# Designing a Minibinder Against a Bacterial EndoU Domain

The target is an EndoU nuclease domain-containing protein from Pseudomonadota, possibly one domain of a longer chain. EndoU-family enzymes are best known for cutting RNA.

Target sequence: MWPGNPGEAVFPESWDATKIIYEVDGVVDSRNAKWYAQTGTGGALAKAGEPATWVSWEVRDGVRIRTVYQPAVGRIVTAFPDNEPIPIIPEEK

The site combines three surfaces. A helix running from Ala17 to Asp29 shows greasy residues such as Ile21 and Val24 beside the acids Asp25 and Asp29. A strand from Tyr69 to Phe80 offers its backbone for pairing, and a loop around Glu8 to Phe11 closes one edge.

The binder is an 86-residue minibinder. Its first strand runs along the target's strand, with a loop before it and a helix further on that reaches Asp16 and Ala17.

Starting binder sequence: LNLLKKGYEMNLHLKFKARPGYYGDIDIRISKKRVRARVRPNRPEDVDAAERFLKRIFGLKFTIRRYTEVIGGRTYYFMEAIARFN

The two are predicted to dock like this:
């Protein structure tokens, strides 16, 4: 089990940058990851034409990673381990 | 070290162990030619721990810049670190 209190959001000490980037990149490439729109209605662009943001919670090699991604510009906006209890599960879209 | 095979920008929000029982925040921006990291305002001593953390997980030689800003009459301490891949 990955150690850490809720809210500490730390990767395992054995994960170097290459491993972290590999697994985060893997969330974006995963065909099984569930993505939830934070902005817009389910496309690459939000209502005002800015890049839409999408969020996923995906387990990679025993670590649940929260990833926020903008597909229109290929940007991972933020990613971190999310070991808190699931506060609210967004509806699947 | 080729961190971004897709040519995308990747931003990470990581915690680093600054002291026993205390984690600091560090923001890392990875592009195709460089890694840029910035420690959010914490205590001055936590900046040394952030530097050690970056060197440990990236294995890169960072150019470190430490600076202060006065915001609303308070002094804040920052570290910015940049490493190039070439």
């Amino acid at each position: 089990m990955w150690p850490g209190n809720p809210g500490e959001a730390v990767f395992p000490e054995s994960w170097d940058a290459t491993k972290i980037i590999y697994e985060v990149d893997g969330v974006v490439d995963s065909r099984n990851a569930k993505w939830y729109a934070q902005t817009g209605t389910g496309g690459a662009l939000a209502k005002a034409g800015e890049p839409a943001t999408w969020v996923s919670w995906e387990v990679r090699d025993g670590v649940r990673i929260r990833t926020v991604y903008q597909p229109a510009v290929g940007r991972i906006v933020t990613a971190f381990p999310d070991n808190e209890p699931i506060p609210i599960i967004p509806e699947e879209k | 070290l080729n961190l971004l095979k897709k040519g995308y920008e990747m931003n990470l929000h990581l915690k680093f162990k600054a002291r026993p029982g205390y984690y600091g925040d560090i923001d890392i921006r990875i592009s195709k030619k460089r890694v840029r990291a910035r420690v959010r305002p914490n205590r001055p001593e936590d900046v040394d721990a952030a530097e050690r953390f970056l060197k440990r997980i990236f294995g890169l030689k960072f150019t470190i810049r430490r600076y202060t800003e006065v915001i609303g009459g308070r002094t804040y301490y920052f570290m910015e670190a940049i490493a190039r891949f070439n």

No binding was measured here: both the structures and the effects described are computed by a prediction model.

## 1. N11H

Problem: Asn11 sits on the binder's first strand. Its backbone hydrogen-bonds with the target's Ile76 and Ala79, its side chain hydrogen-bonds to the backbone of Ile76, and it rests against Val77. Is N11H a neutral change as far as binding goes?

Solution: No, it's predicted to be detrimental. His11 keeps the backbone pairing and the contact with Val77, but the side chain's own hydrogen bond to Ile76 is gone. That loss probably explains the drop. The starting design remains the parent.

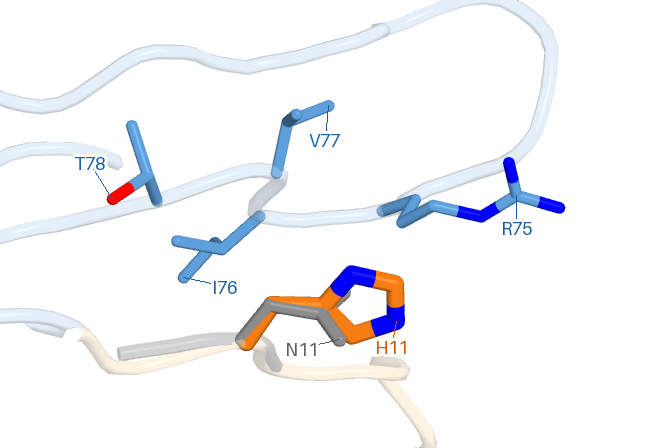
Close-up of N11H, with the old side chain in gray, the new one in orange and the target's Arg75, Ile76, Val77 and Thr78 in blue. Only one of the repeated predictions is pictured each time, with dashes for its possible hydrogen bonds; the description keeps to bonds found in a majority of the models.

## 2. Y8R

Problem: Tyr8 lies in the loop before the first strand, where it touches only the target's Gly74. The mutation Y8R replaces an aromatic ring with a long, positively charged side chain. Pick the right word for the variant's binding: stronger or weaker?

Solution: Stronger, according to the model. Arg8 forms salt bridges with the target's Asp25 and Asp29, and also touches Val28, Tyr69 and Gly74. A positive charge facing two acids is the likely reason. Y8R is carried forward into the new parent.

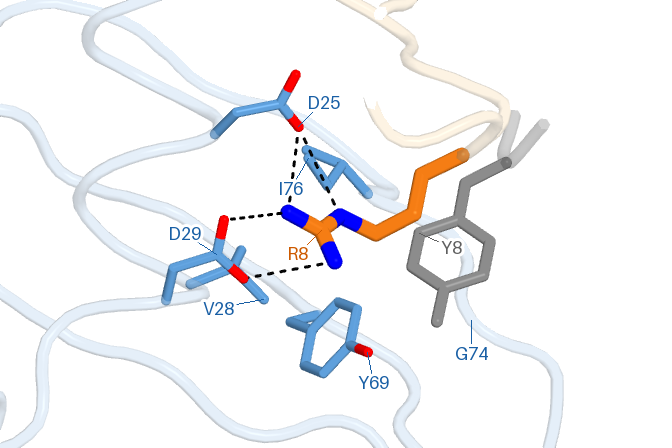
Close-up of Y8R beside the target's Asp25, Val28, Asp29, Tyr69, Gly74 and Ile76.

## 3. E9P and Y23K

Problem: Glu9, next to Arg8, pairs through its backbone with the target's Ile76. Tyr23, on the binder's second strand, leans on Glu8 and Val10 of the target's loop. Weaker or stronger: the binder with E9P and Y23K together?

Solution: Weaker, in the prediction. Pro9 keeps the backbone bond and touches Arg75, while Lys23 gains a salt bridge with Glu8. Elsewhere, though, the binder's Lys6 loses its salt bridge with Asp29, and Asn11 loses its side-chain bond to Ile76. Those losses may outweigh the gain, but the pair doesn't show which mutation matters. The parent is unchanged.

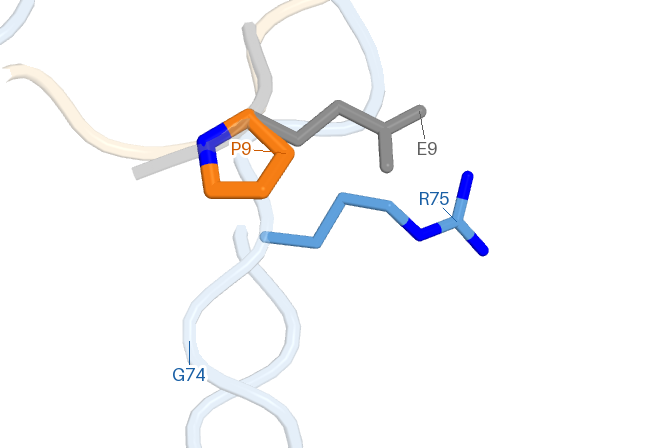
Close-up of E9P near the target's Gly74 and Arg75.

## 4. R56K and I57V

Problem: Both positions are on the binder's first helix. Arg56 hydrogen-bonds to the backbone of the target's Glu13. Ile57 touches Asp16 and pairs through its backbone with Ala17. Are R56K and I57V a neutral change as far as binding goes?

Solution: No, they're predicted to be beneficial. Lys56 only grazes Glu13, but Val57 keeps its backbone bond and now touches Ala17 as well as Asp16. The smaller valine may simply fit better against this small alanine, though the two mutations weren't separated. Both join the parent.

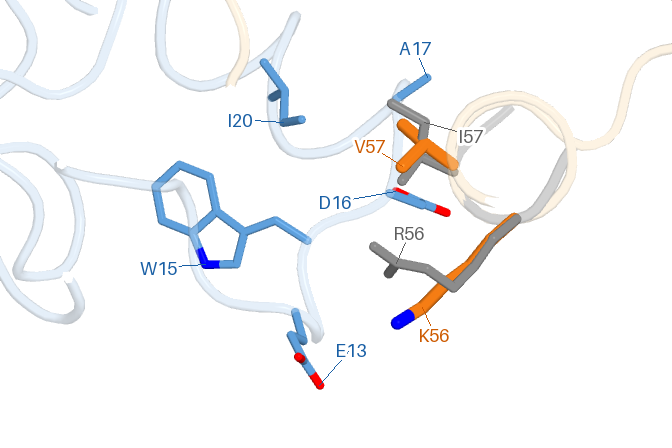
Close-up of I57V and R56K near the target's Glu13, Trp15, Asp16, Ala17 and Ile20.

## 5. M10L and L12F

Problem: Met10 and Leu12 are on the first strand, facing the target's helix. Met10 touches Ile21, Val24 and Ile76, and Leu12 touches Ile20. Pick the right word for the binding of the M10L and L12F variant: stronger or weaker?

Solution: Weaker, and by a large predicted margin. The model no longer settles on a trustworthy placement for the binder, so there are no new contacts to interpret. Both replacements are still hydrophobic, so loss of greasy character isn't an obvious cause. The parent stays.

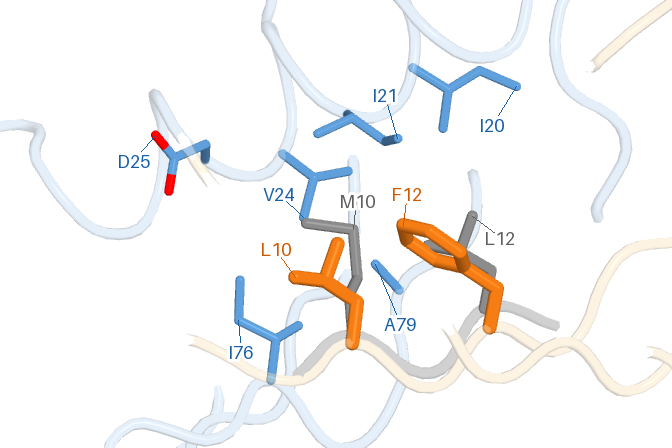
Close-up of L12F and M10L near the target's Ile20, Ile21, Val24, Asp25, Ile76 and Ala79.

## 6. L4I, K6E and L14K

Problem: In the loop, Leu4 just brushes the target's Ile21, while Lys6 touches Asp25 and forms a salt bridge with Asp29. On the first strand, Leu14 covers Phe11. Weaker or stronger: the binder with L4I, K6E and L14K?

Solution: Weaker, by a wide margin in the prediction. The binder shifts on the target. Ile4 now touches Asp25, Glu6 has no lasting contact, and Lys14 leaves Phe11 for Trp2. Arg8 loses Tyr69 and Gly74. K6E puts a negative charge near two acids, which plausibly hurts, but three mutations share the result. The parent stays.

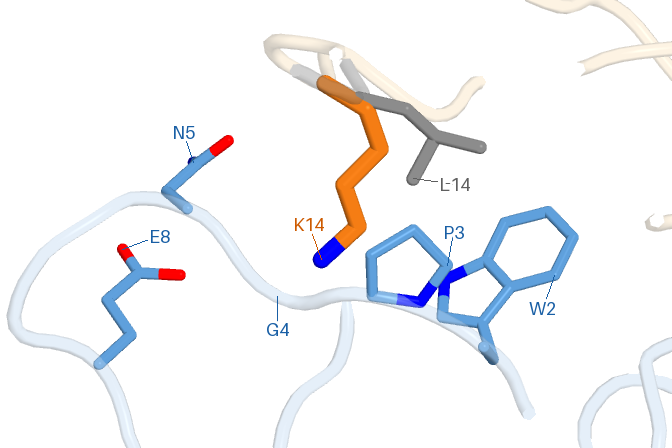
Close-up of L14K, with the old binder laid onto the new pose, near the target's Trp2, Pro3, Gly4, Asn5 and Glu8.

## 7. L4G and R8F

Problem: Leu4 brushes Ile21. Arg8 bridges Asp25 and Asp29 and touches Val28, Tyr69, Gly74 and Ile76. Are L4G and R8F a neutral change as far as binding goes?

Solution: No, they're predicted to be strongly detrimental. Phe8 has only a marginal contact with Asp25, and Gly4 has none that lasts. The pose shifts, and Lys6 loses both of its acidic partners. Phenylalanine has no charge to offer the two aspartates, which is a likely part of the problem, although L4G may contribute. The parent stays.

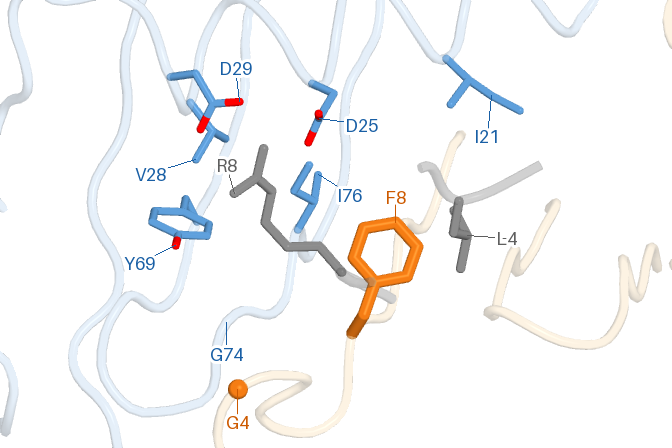
Close-up of R8F and L4G near the target's Ile21, Asp25, Val28, Asp29, Tyr69, Gly74 and Ile76.

## 8. R8Y, E9D and N11H

Problem: Arg8 holds the two aspartates. Glu9 forms a salt bridge with the target's Arg75 and a backbone bond with Ile76. Asn11 pairs with Ile76 and Ala79 and touches Val77. Pick the right word for the binding of the R8Y, E9D and N11H variant: stronger or weaker?

Solution: Weaker, and the predicted fall is large. No reliable placement emerges, so the new contacts can't be read. R8Y does remove the charge that faced Asp25 and Asp29, a plausible contributor, but the result belongs to all three mutations. The parent stays.

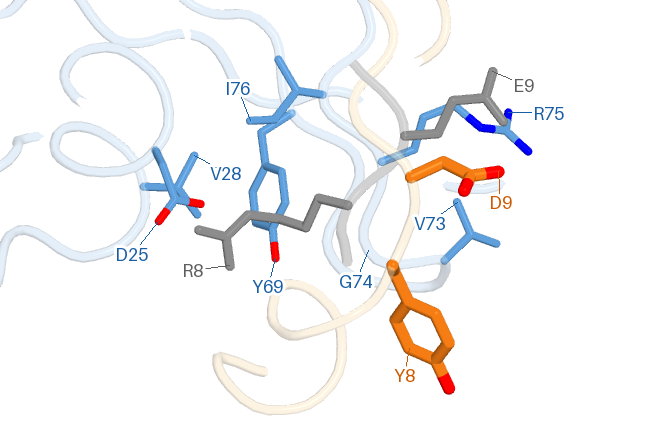
Close-up of R8Y and E9D near the target's Asp25, Val28, Tyr69, Val73, Gly74, Arg75 and Ile76.

## 9. Y23K

Problem: Tyr23, on the second strand, rests against the target's Val10. Here the mutation seen earlier beside E9P is made alone. Weaker or stronger: the binder with Y23K?

Solution: Neither; the model rates the two about equal. Lys23 still touches Val10 and adds a salt bridge with Glu8. Swapping an aromatic ring for a charge may roughly balance out at this edge of the site. The parent stays.

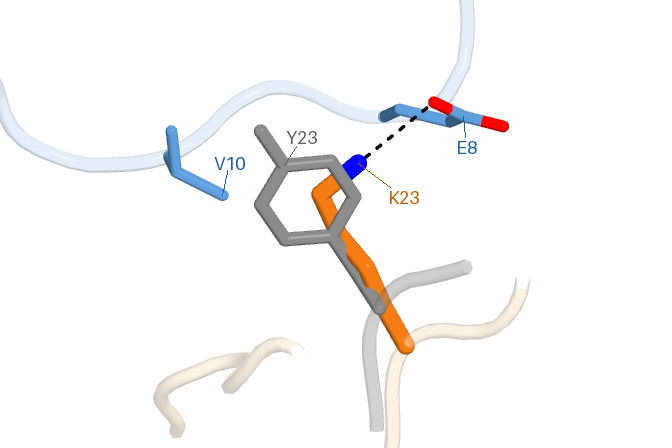
Close-up of Y23K beside the target's Glu8 and Val10.

## 10. R8H and F58M

Problem: Arg8 has its salt bridges to Asp25 and Asp29 and a spread of contacts around them. Phe58, on the first helix, covers the target's Ala17. Are R8H and F58M a neutral change as far as binding goes?

Solution: No, the prediction is strongly detrimental. His8 keeps only Gly74, while Met58 still covers Ala17. Histidine is shorter than arginine and mostly uncharged at neutral pH, so it probably makes a poor partner for the aspartates. F58M can't be ruled out as a cause. The parent stays.

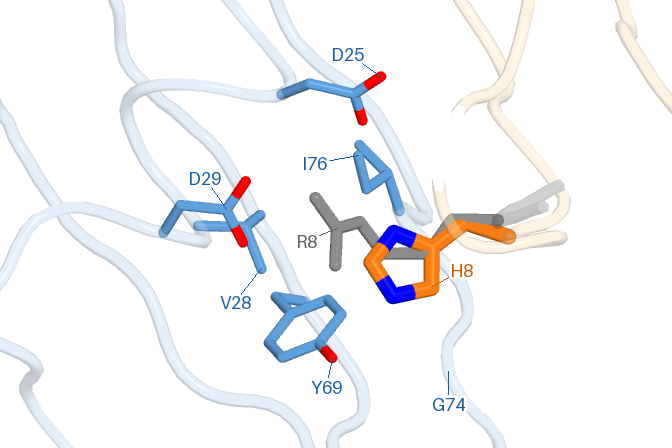
Close-up of R8H near the target's Asp25, Val28, Asp29, Tyr69, Gly74 and Ile76.

## 11. I30Y and F58Y

Problem: Ile30, on the second strand, touches the target's Ile21, and Phe58 covers Ala17. Both mutations bring in a tyrosine. Pick the right word for the I30Y and F58Y variant's binding: stronger or weaker?

Solution: Weaker, with a large predicted loss. Tyr30 and Tyr58 keep the same target partners as the residues they replace. The losses are elsewhere: Lys6 from Asp25, Arg8 from Tyr69 and Leu12 from Ile20. These contacts don't fully explain so big a drop. The parent stays.

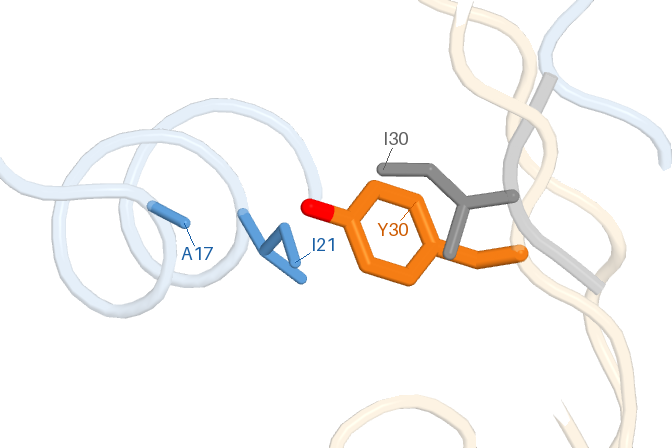
Close-up of I30Y near the target's Ala17 and Ile21.

## 12. K15H, Y23F and V57Y

Problem: Lys15, on the first strand, touches the target's Glu8. Tyr23 touches Val10. Val57, on the helix, touches Asp16 and Ala17 and pairs through its backbone with Ala17. Weaker or stronger: the binder with K15H, Y23F and V57Y?

Solution: Weaker, by a large predicted margin. His15 moves to Trp2 and Val10, Phe23 finds no lasting partner, and Tyr57 keeps its neighbors but loses the backbone bond. The whole pose shifts. Tyrosine is much bulkier than valine, which may disturb the helix's seat, but the trio leaves the cause open. The parent stays.

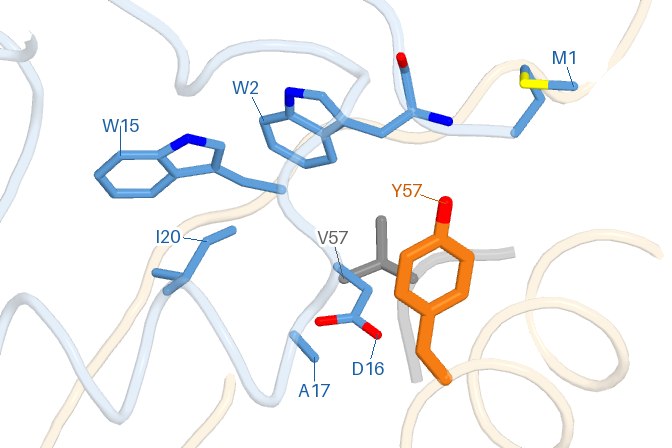
Close-up of V57Y near the target's Met1, Trp2, Trp15, Asp16, Ala17 and Ile20.

## 13. A37G

Problem: Ala37 is on the binder's third strand and has no lasting contact with the target. Is A37G a neutral change as far as binding goes?

Solution: Yes, neutral, as far as the model can tell. Gly37 doesn't touch the target either, so a small change here has little to act on directly. The parent stays.

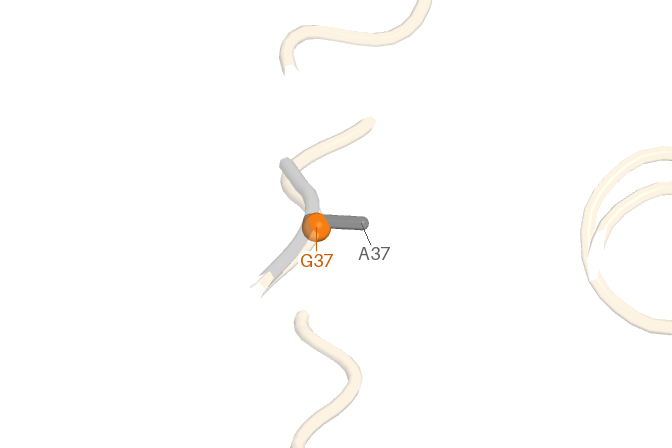
Close-up of A37G, with no target residue close enough to be drawn.

## 14. K6N

Problem: Lys6, in the loop, touches the target's Asp25 and forms a salt bridge with Asp29. K6N removes the positive charge but keeps a polar side chain. Pick the right word for the variant's binding: stronger or weaker?

Solution: Neither; about equal in the prediction. Asn6 hydrogen-bonds to both Asp25 and Asp29 and still touches Asp25. Polar bonds to two acids seem to make up for the lost charge. The parent stays.

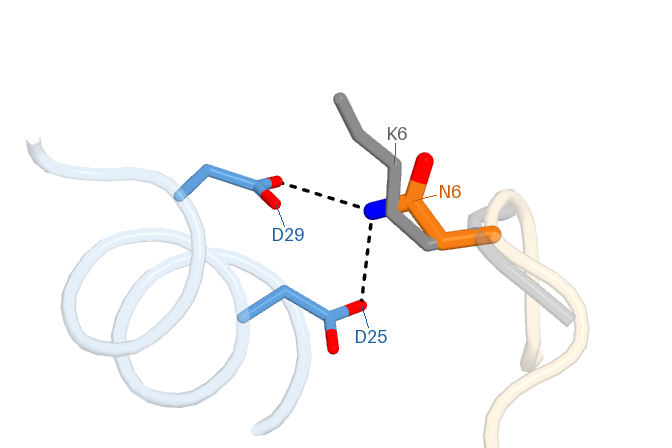
Close-up of K6N beside the target's Asp25 and Asp29.

## 15. E9F, M10F and F58L

Problem: Glu9 has its salt bridge with Arg75 and backbone bond with Ile76. Met10 fills the space between Ile21, Val24 and Ile76, and Phe58 covers Ala17. Weaker or stronger: the binder with E9F, M10F and F58L?

Solution: Weaker, with a large predicted loss. The model can't place this binder reliably, so nothing can be said about its new contacts. E9F discards a charge that faced Arg75, which may contribute, but no single mutation can be blamed. The parent stays.

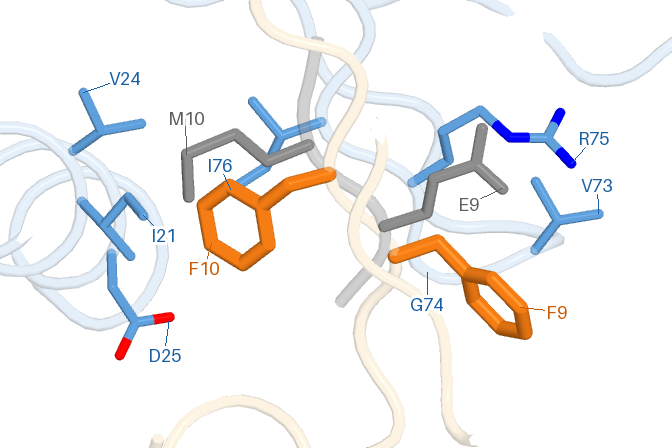
Close-up of M10F and E9F near the target's Ile21, Val24, Asp25, Val73, Gly74, Arg75 and Ile76.

## 16. E9P

Problem: Glu9 forms a salt bridge with the target's Arg75 and a backbone bond with Ile76. This time proline replaces it alone. Is E9P a neutral change as far as binding goes?

Solution: No, it's predicted to be detrimental. Pro9 keeps the backbone bond and touches Arg75, but the salt bridge is lost. Arg8 also loses Tyr69 and Gly74, and Asn11's side chain switches its bond from the backbone of Ile76 to that of Val77. The missing charge pair is a reasonable suspect. The parent stays.

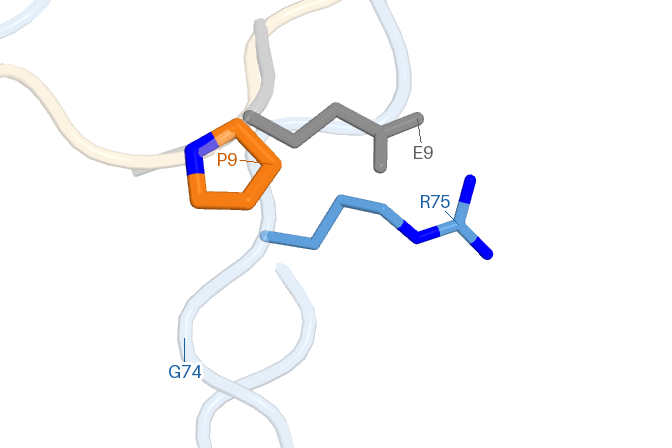
Close-up of E9P, made alone, near the target's Gly74 and Arg75.

## 17. M10L

Problem: Met10 touches Ile21, Val24 and Ile76, where the target's helix and strand meet the binder. M10L, seen earlier beside L12F, is now made alone. Pick the right word for the variant's binding: stronger or weaker?

Solution: Weaker, and the predicted drop is large. Leu10 touches the same three residues, so its direct contacts don't explain the result. Around it, Lys6 loses Asp25 and Asp29, Lys5 takes up the salt bridge with Asp29, and Arg8 loses Tyr69. The parent stays.

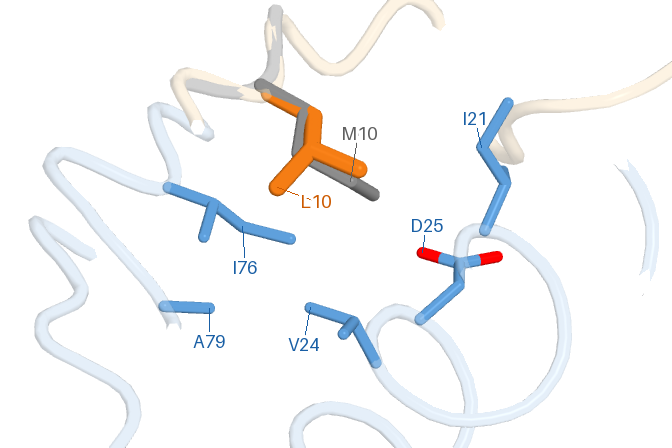
Close-up of M10L near the target's Ile21, Val24, Asp25, Ile76 and Ala79.

## 18. K5P, E9P and Y23K

Problem: Lys5, in the loop, has no lasting contact with the target. Glu9 holds Arg75 and Ile76, and Tyr23 touches Val10. Weaker or stronger: the binder with K5P, E9P and Y23K?

Solution: Stronger, in the prediction. Pro5 just reaches Asp25, Pro9 touches Arg75 and keeps its backbone bond with Ile76, and Lys23 stays on Val10. Asn11's side chain bonds to the backbone of Val77 instead of Ile76, and Lys56 gains a salt bridge with Glu13. E9P did worse without K5P, so the new proline at 5 may help it, but K5P was never tried alone. All three mutations are carried forward.

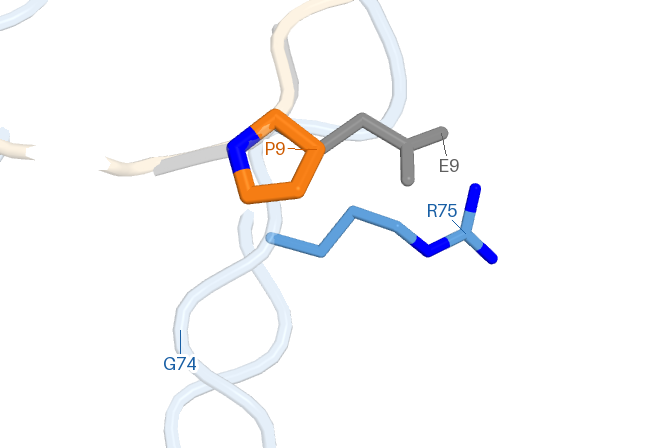
Close-up of E9P, made with K5P and Y23K, near the target's Gly74 and Arg75.

## The resulting design

This last variant is the overall best, and is predicted to bind far better than the starting design. It carries Y8R, R56K, I57V, K5P, E9P and Y23K.

Final binder sequence: LNLLPKGRPMNLHLKFKARPGYKGDIDIRISKKRVRARVRPNRPEDVDAAERFLKKVFGLKFTIRRYTEVIGGRTYYFMEAIARFN

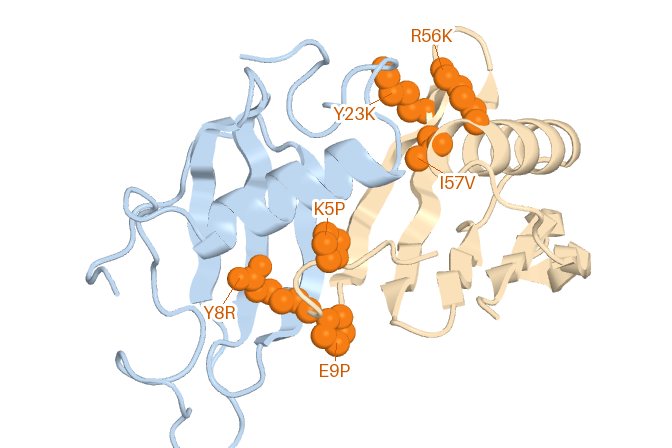
The whole final complex, with the target in pale blue, the binder in pale orange and the side chains that differ from the start as orange spheres.

## What this target wants from a binder

The predictions favor a positive charge at position 8, facing the target's Asp25 and Asp29. Arginine beat tyrosine there in a direct swap, and the variants with phenylalanine, tyrosine or histidine all fell far, though always with other mutations present. Position 6 serves the same acids and accepts lysine or asparagine; glutamate appeared only in a group that failed, and its charge makes it a poor bet.

On the first strand, the predictions favor keeping Met10 against Ile21, Val24 and Ile76, since even leucine costs a lot. Asn11 is worth keeping for its side-chain bond to the target's backbone, which histidine lost. Leu14 suits Phe11, though its lysine replacement was tested only in a group.

On the helix, valine at 57 with lysine at 56 is favored as a pair. Phe58 over Ala17 looks safest: methionine, tyrosine and leucine all appeared in much weaker variants, but never alone. The same caution covers Ile30 against Ile21.

Position 9 depends on its surroundings. Glutamate pairs with Arg75, and proline is favored only in the company of K5P and Y23K. Position 23 tolerates tyrosine or lysine near Glu8 and Val10. The main things to avoid are uncharged residues at 8, negative charge near the two aspartates, and casual swaps at 10, even for a similar side chain.